# Substitutions in a minibinder against enoyl-(acyl carrier protein) reductase

The starting design was a 72-residue minibinder, modelled with its first strand and a helix lying against enoyl-(acyl carrier protein) reductase from Alphaproteobacteria. All structures and changes in binding were computed, not measured.

Target sequence: MTSPSISRTSSRRSCTYARALATEYGRDGIRANAICPGSVRTAAWDHRIEKDPDIIARVSRLYPLGRLVEPTEVANAAVFLASPLSSGITGTALPVDAGLTAGNLSFIEQIA

Starting design: MYALVVVLPEDSGGRELRVRSPVPPGVVAVLSFRRSGERVIILFASDEDVPEEYREVYAEIVRKLEEVRRRR

Predicted structure:
């Protein structure tokens, strides 16, 4: 028996909460959105790099942008969603994952 | 791990609009911030404590939001 679902917070849960808040409070002028970062290049990788100096290069090949996400990129998304530049955006989950999950077409289908 | 960004009008007009709906399980940090007639609340959710690999993300968000808040 394993409990991977407990350690694997999914974008589905973040999307559920963002949708609920946006639906419930949208008429009060409240917006709610989720940010779902992928693997972020932080000092937490240092131990892994010492054990395997090529680990970043190998992992980076999994990402369409060819690299991990930087902390500032997640922060920029948070500032954007907190600002009037995103005034028409509510109830959504925004991946910041260097394209790792780009095979998800559900948003595109909703617009098309 | 995910972050939930909530933006609400600062003037609630006597109605208290708080994030009192069921808080998502796994909330490990909350950042609250005000600017120019709006209040921003960011909830950080994870299965456990804030994972070490995301502490820099939290710090960068705080830094950028403090830069915005410092406007007078």
């Amino acid at each position: 028996m394993t409990s991977p679902s407990i350690s694997r917070t999914s974008s589905r849960r973040s999307c559920t909460y963002a949708r609920a808040l946006a639906t419930e409070y949208g008429r009060d002028g409240i917006r709610a959105n989720a940010i779902c970062p992928g693997s972020v290049r932080t000092a937490a990788w240092d131990h892994r790099i010492e054990k395997d100096p090529d680990i970043i290069a190998r992992v980076s090949r999994l990402y369409p942008l060819g690299r991990l996400v930087e902390p500032t990129e997640v922060a920029n998304a948070a500032v954007f969603l907190a600002s009037p530049l995103s005034s028409g955006i509510t109830g959504t989950a925004l991946p910041v994952d260097a394209g790792l999950t780009a095979g998800n077409l559900s948003f595109i289908e909703q617009i098309a | 791990m995910y972050a939930l960004v909530v933006v609400l009008p600062e003037d609630s007009g006597g109605r208290e609009l708080r994030v009192r709906s069921p808080v998502p399980p796994g909330v490990v940090a909350v950042l609250s911030f005000r600017r120019s007639g709006e209040r921003v609340i960011i909830l950080f959710a994870s299965d456990e404590d804030v994972p070490e690999e995301y502490r820099e993300v939290y710090a960068e968000i705080v830094r950028k939001l403090e830069e915005v808040r410092r406007r007078r």

Binder A3, V5 and V7 formed backbone hydrogen bonds with target strand residues I35, N33 and R31, respectively. The binder's helix, through V57, E60, I61, K64 and L65, followed the target helix from P71 to V79, while binder loop residues P24 and P25 rested on target Y17.

Each mutant was compared with the reference, the best design up to that point. Residues belong to the binder unless identified as the target's.

## Y2E and R35N

Y2E with R35N was predicted to hurt binding. Y2, on the first strand, had contacted target S14, and R35, on the second, had grazed target A82, S83 and P84. The mutant could not be placed reliably, so contacts did not explain the loss.

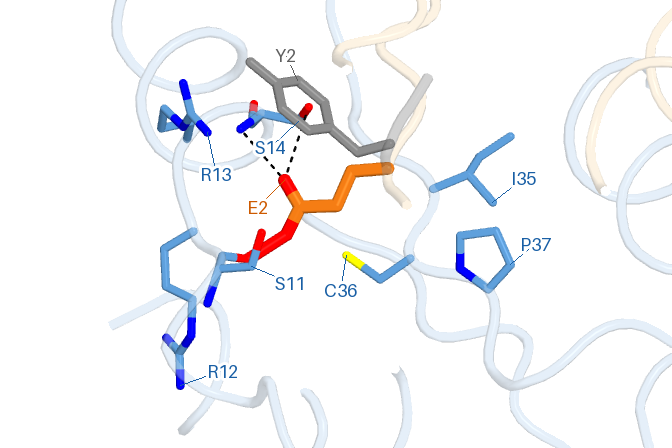
Y2E near target S11 to S14 and I35 to P37, with the old side chain gray, the new one orange and target residues blue. Each close-up shows one of several predicted models, with close polar atoms joined by dashes; the description keeps to bonds found in a majority of the models.

## L4R and R15H

When L4R and R15H were introduced, predicted binding weakened. L4 had lain against target A18, L21 and A34, and loop residue R15 had formed a salt bridge with target D28. No dependable pose emerged, but charging a nonpolar contact or removing the salt bridge could each have been costly.

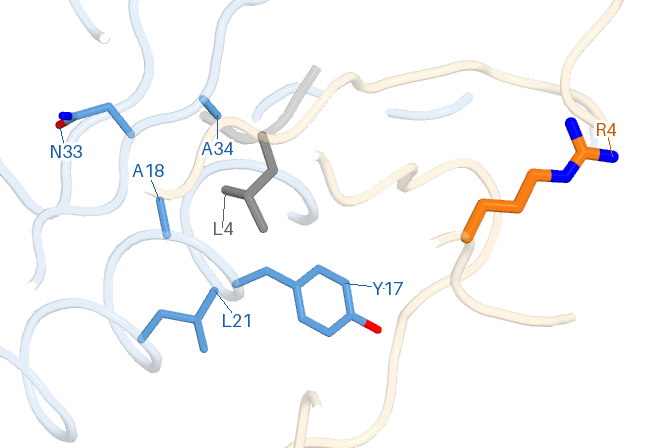
L4R, laid onto the earlier pose, beside target A18, L21 and A34.

## P51R and R55E

With P51R and R55E present, the modelled hold tightened greatly, and this mutant became the reference. Neither helix position touched the target consistently, before or after. Elsewhere, D47 gained a salt bridge with target R13, and E52 a hydrogen bond to the backbone of target A44. The benefit was probably indirect, perhaps through a rearranged start of the helix.

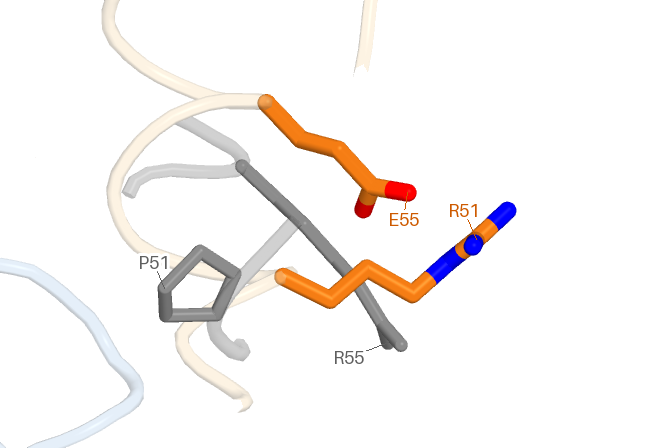
P51R and R55E, with no target residue near enough to draw.

## E56R and K64E

For E56R with K64E, the computed verdict was a loss. E56 had contacted target T42 and P71 and hydrogen-bonded to the backbone of target A43, while K64 had hydrogen-bonded to target T72 and N76. Neither replacement kept a lasting contact, and the binder shifted, suggesting that this helix face tolerated at least one of the charge reversals poorly.

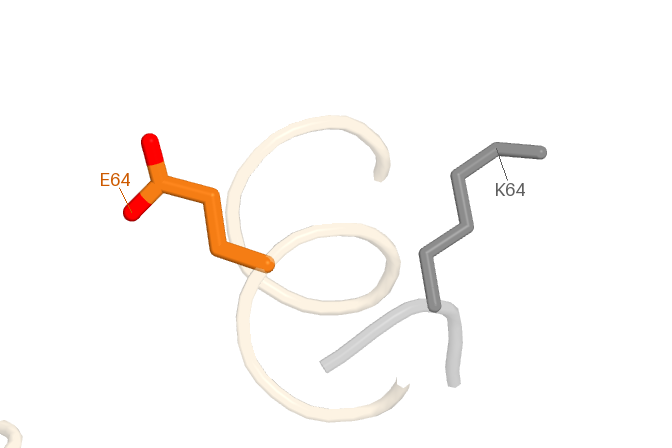
K64E, with the old binder laid onto the new pose and no target residue within drawing range.

## Y2F and V19I

The affinity of the Y2F, V19I mutant was estimated to be close to that of the reference, which was retained. F2 kept target S14 but lost target S10. Loop position 19 exchanged a backbone hydrogen bond to target Y25 for packing against target L21 and Y25. Gains and losses may have cancelled.

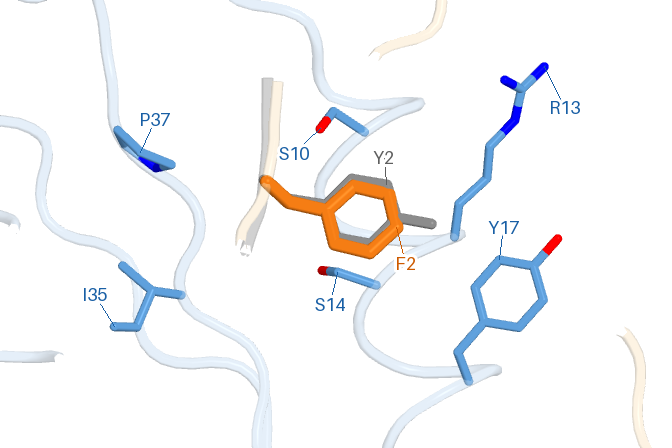
Y2F beside target S10, S14 and Y17.

## E38D and V50M

E38D with V50M made little predicted difference and was not kept. E38 had only brushed target A82, and D38, V50 and M50 made no persistent contact. E52 lost target A44, and E56 lost target P71, apparently at little cost.

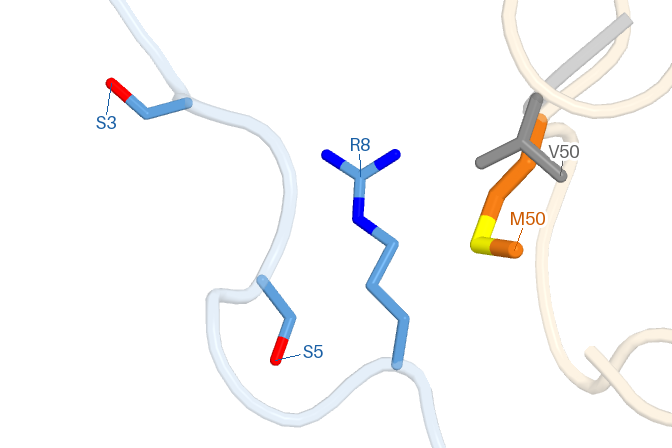
V50M near target S3, S5 and R8.

## L4K and V57A

Introducing L4K and V57A sharply weakened predicted binding. L4 had occupied the nonpolar patch around target A18, and V57 had met target P71 and V74. As with L4R, the mutant's placement was uncertain. A charge at position 4 was again a plausible cause, although shortening V57 may also have mattered.

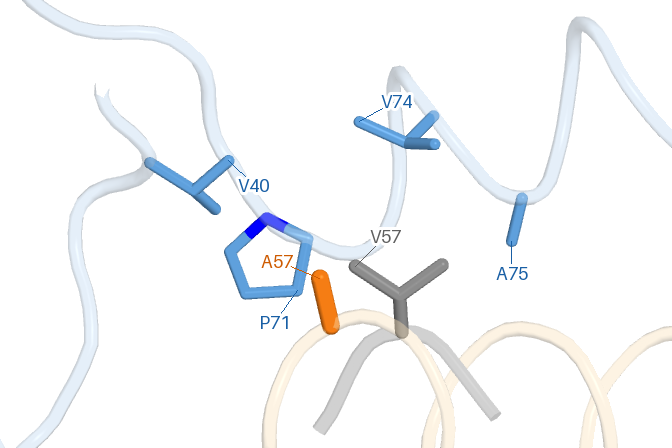
V57A facing target V40, P71, V74 and A75.

## R35F and S36E

Once R35F and S36E were present, the predicted hold tightened, and both were carried forward. R35 had touched target S83 and hydrogen-bonded to the backbone of target A82. F35 instead lay across target V79, A82 and S83, and position 36 newly reached target P84. The ring plausibly suited this largely nonpolar helix end, though neither substitution was tested alone.

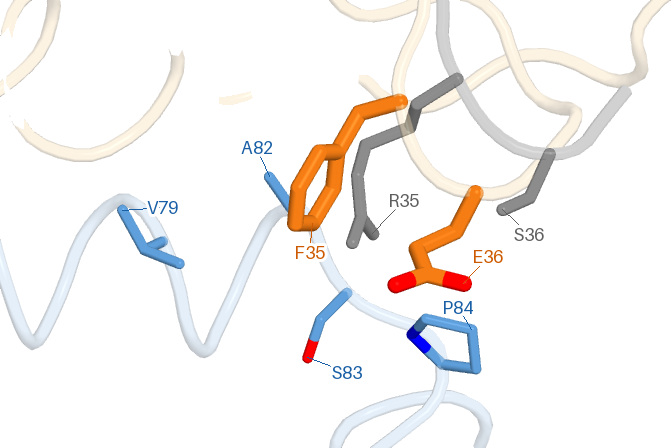
R35F and S36E beside target V79, A82, S83 and P84.

## Y2F and D49E

For Y2F with D49E, the computed verdict was neutral, and the reference stood. Either ring at position 2 contacted target S14, and neither acid at loop position 49 engaged the target steadily. The tyrosine hydroxyl again seemed dispensable.

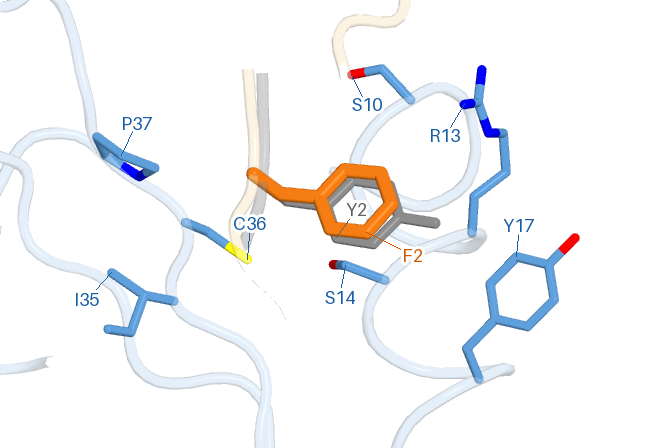
Y2F near target S10, R13, S14 and Y17.

## Y2E and Y54F

The Y2E, Y54F mutant had a higher estimated affinity and became the reference. Whereas Y2 had simply touched target S14, E2 hydrogen-bonded to it and also reached target S10. Position 54 remained without stable contact, while E60 gained a hydrogen bond to target T72. A carboxylate suits serine hydroxyls, but Y2E had fared worse alongside R35N, so any benefit probably depended on context.

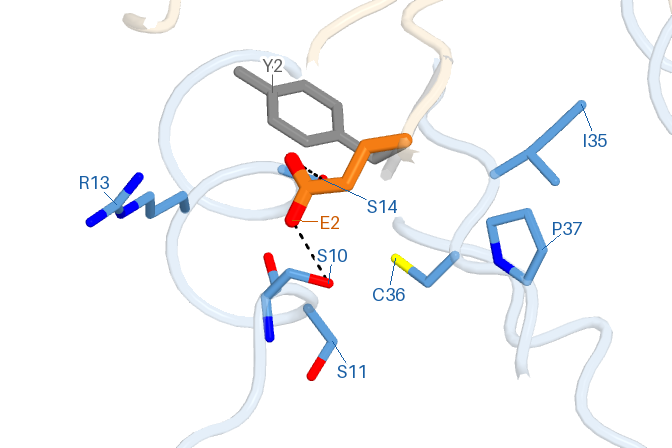
Y2E beside target S10, S11, R13 and S14.

## M1L and F35L

M1L with F35L hurt modelled binding. Position 1 only skimmed target P37 in either form. L35 gave up the ring's contacts with target V79 and S83 and scarcely reached target A82, suggesting that leucine covered this patch less well. The bond from E60 to target T72 also disappeared.

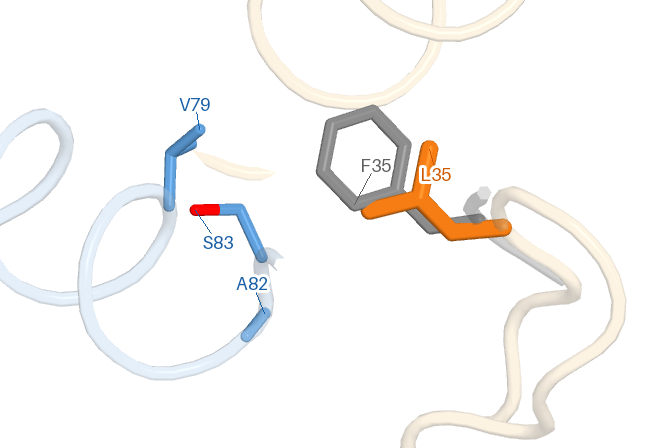
F35L facing target V79, A82 and S83.

## E2F and E38H

When E2F and E38H entered the reference, predicted binding weakened. F2 added contact with target Y17 but could not hydrogen-bond to target S14, and E60 lost its bond to target T72. Position 38 had no regular partner either way, so the lost polar contacts offered the likelier explanation.

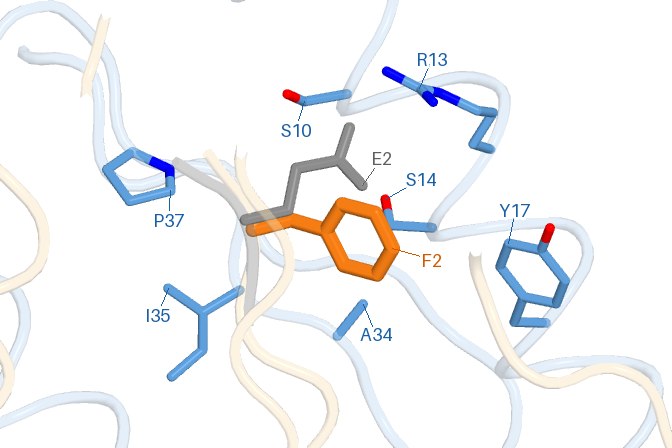
E2F beside target S10, S14 and Y17.

## E2F and V27D

With E2F and V27D in place, the computed hold loosened. F2 touched target S14 and Y17 without the former hydrogen bond, and loop position 27 still lacked a consistent contact. The binder moved, separating P24 from target Y17 and E52 from target A44. Either substitution could have prompted the shift.

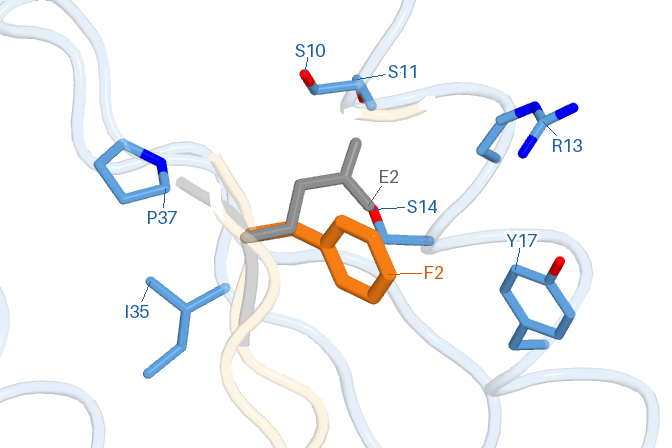
E2F near target S10, S14, Y17 and I35.

## A3P and E60M

For A3P with E60M, the predicted verdict was a large loss. P3 lost the backbone pairing with target I35, V5 lost that with target N33, and the pose changed. Proline lacks an amide hydrogen and probably disrupted the strand. M60 still met target P71 and T72, but its missing hydrogen bond may have contributed.

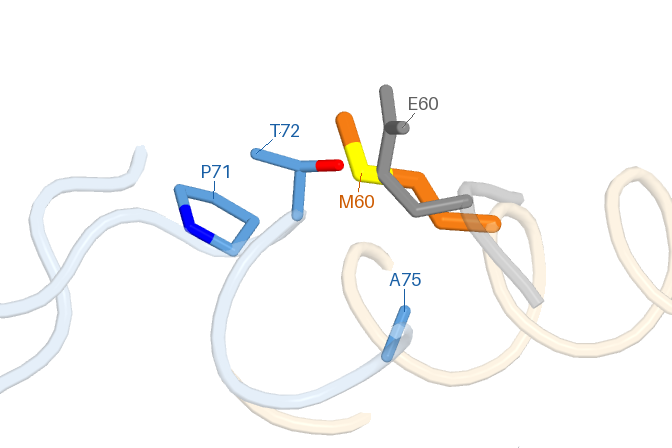
E60M against target P71, T72 and A75.

## E2F and L65A

The affinity of the E2F, L65A mutant was estimated to be below that of the reference. Position 2 lost target S10 and its hydrogen bond to target S14. Alanine lacked the faint contact of L65 with target V79, and neighbouring K64 lost target T72, so both strand and helix may have suffered.

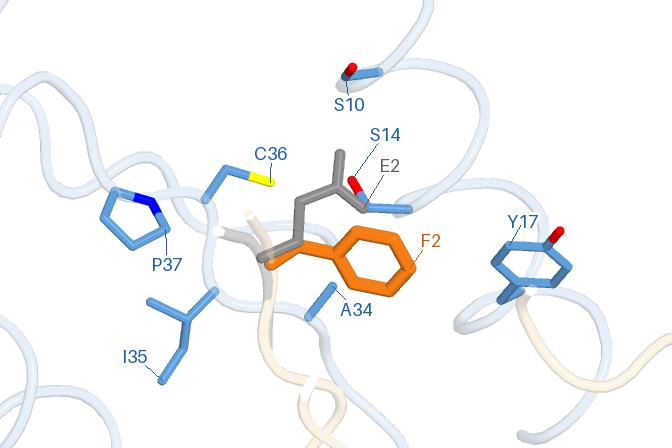
E2F near target S10, S14 and A34 to P37.

## E2F and A45L

E2F with A45L was predicted to hurt binding severely. F2 contacted target S14 and C36, again without the hydrogen bond. Position 45, on the third strand, had no sustained target contact in either form. The contacts did not explain so large a loss; leucine may have crowded the binder's own fold.

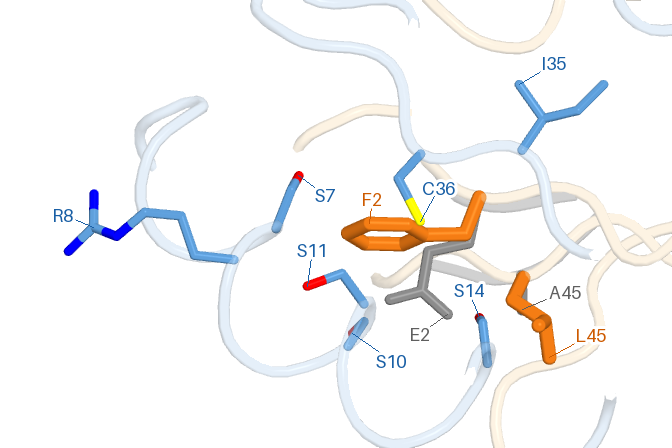
E2F and A45L with target S10, S14, I35 and C36.

## P24G and L65A

Introducing P24G and L65A greatly weakened modelled binding. Glycine gave up the proline's contact with target Y17, A65 no longer reached target V79, and E60 lost its bond to target T72. Proline stacks well against aromatic rings and stiffens loops, so its removal may have cost both packing and order.

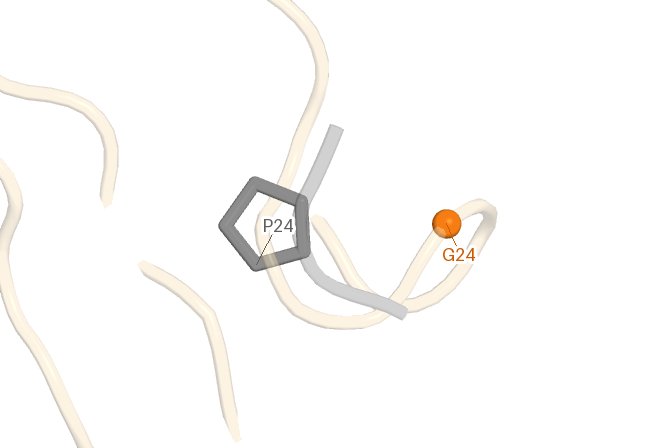
P24G, with the old binder laid onto the new pose and no target residue close enough to show.

## V19W and L65E

With V19W and L65E present, the predicted hold loosened markedly. V19 had rested against target L21, whereas W19 merely grazed target Y25. E65 lost the light contact with target V79. Tryptophan may have been too bulky for the loop, and glutamate too polar to replace leucine.

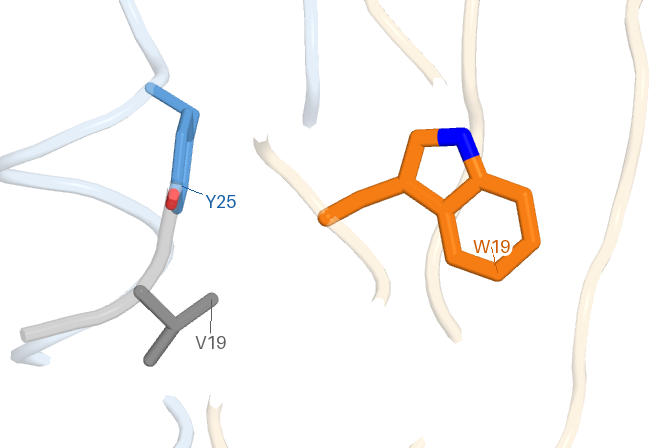
V19W near target Y25, with the old binder laid onto the new pose.

## Final design

The best design was the Y2E, Y54F mutant, which also carried P51R, R55E, R35F and S36E. It was predicted to bind far better than the starting design, and its interface was modelled with confidence.

Final sequence: MEALVVVLPEDSGGRELRVRSPVPPGVVAVLSFRFEGERVIILFASDEDVREEFEEVYAEIVRKLEEVRRRR

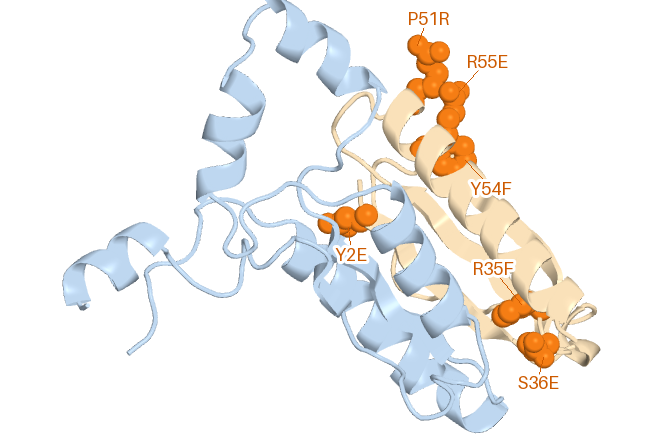
The final complex, with the target pale blue, the binder pale orange and side chains that differ from the start as orange spheres.

## What the predictions favored

The predictions favored a binder strand paired with target R31, N33 and I35 through positions 7, 5 and 3, with leucine at 4 against target A18. On the helix, nonpolar V57 and I61 covered target P71, V74, A75 and A78, while E56, E60 and K64 hydrogen-bonded to target A43, T72 and N76. Loop prolines 24 and 25 met target Y17, and D47 paired with target R13.

At the edges, the favored designs placed an aromatic ring at 35 over target V79 and A82, glutamate at 36 beside target P84, and valine or isoleucine at 19 against target L21. Glutamate at 2 suited target S10 and S14 in the later background. R51 with E55 appeared to help indirectly.

Disfavored designs carried a positive charge at 4, proline in the pairing strand, reversed charges at 56 and 64, glycine at 24, much bulkier residues at 19 or 45, or replacements of E2, F35 or L65. Because all substitutions came in pairs, these preferences remain inferences about individual positions.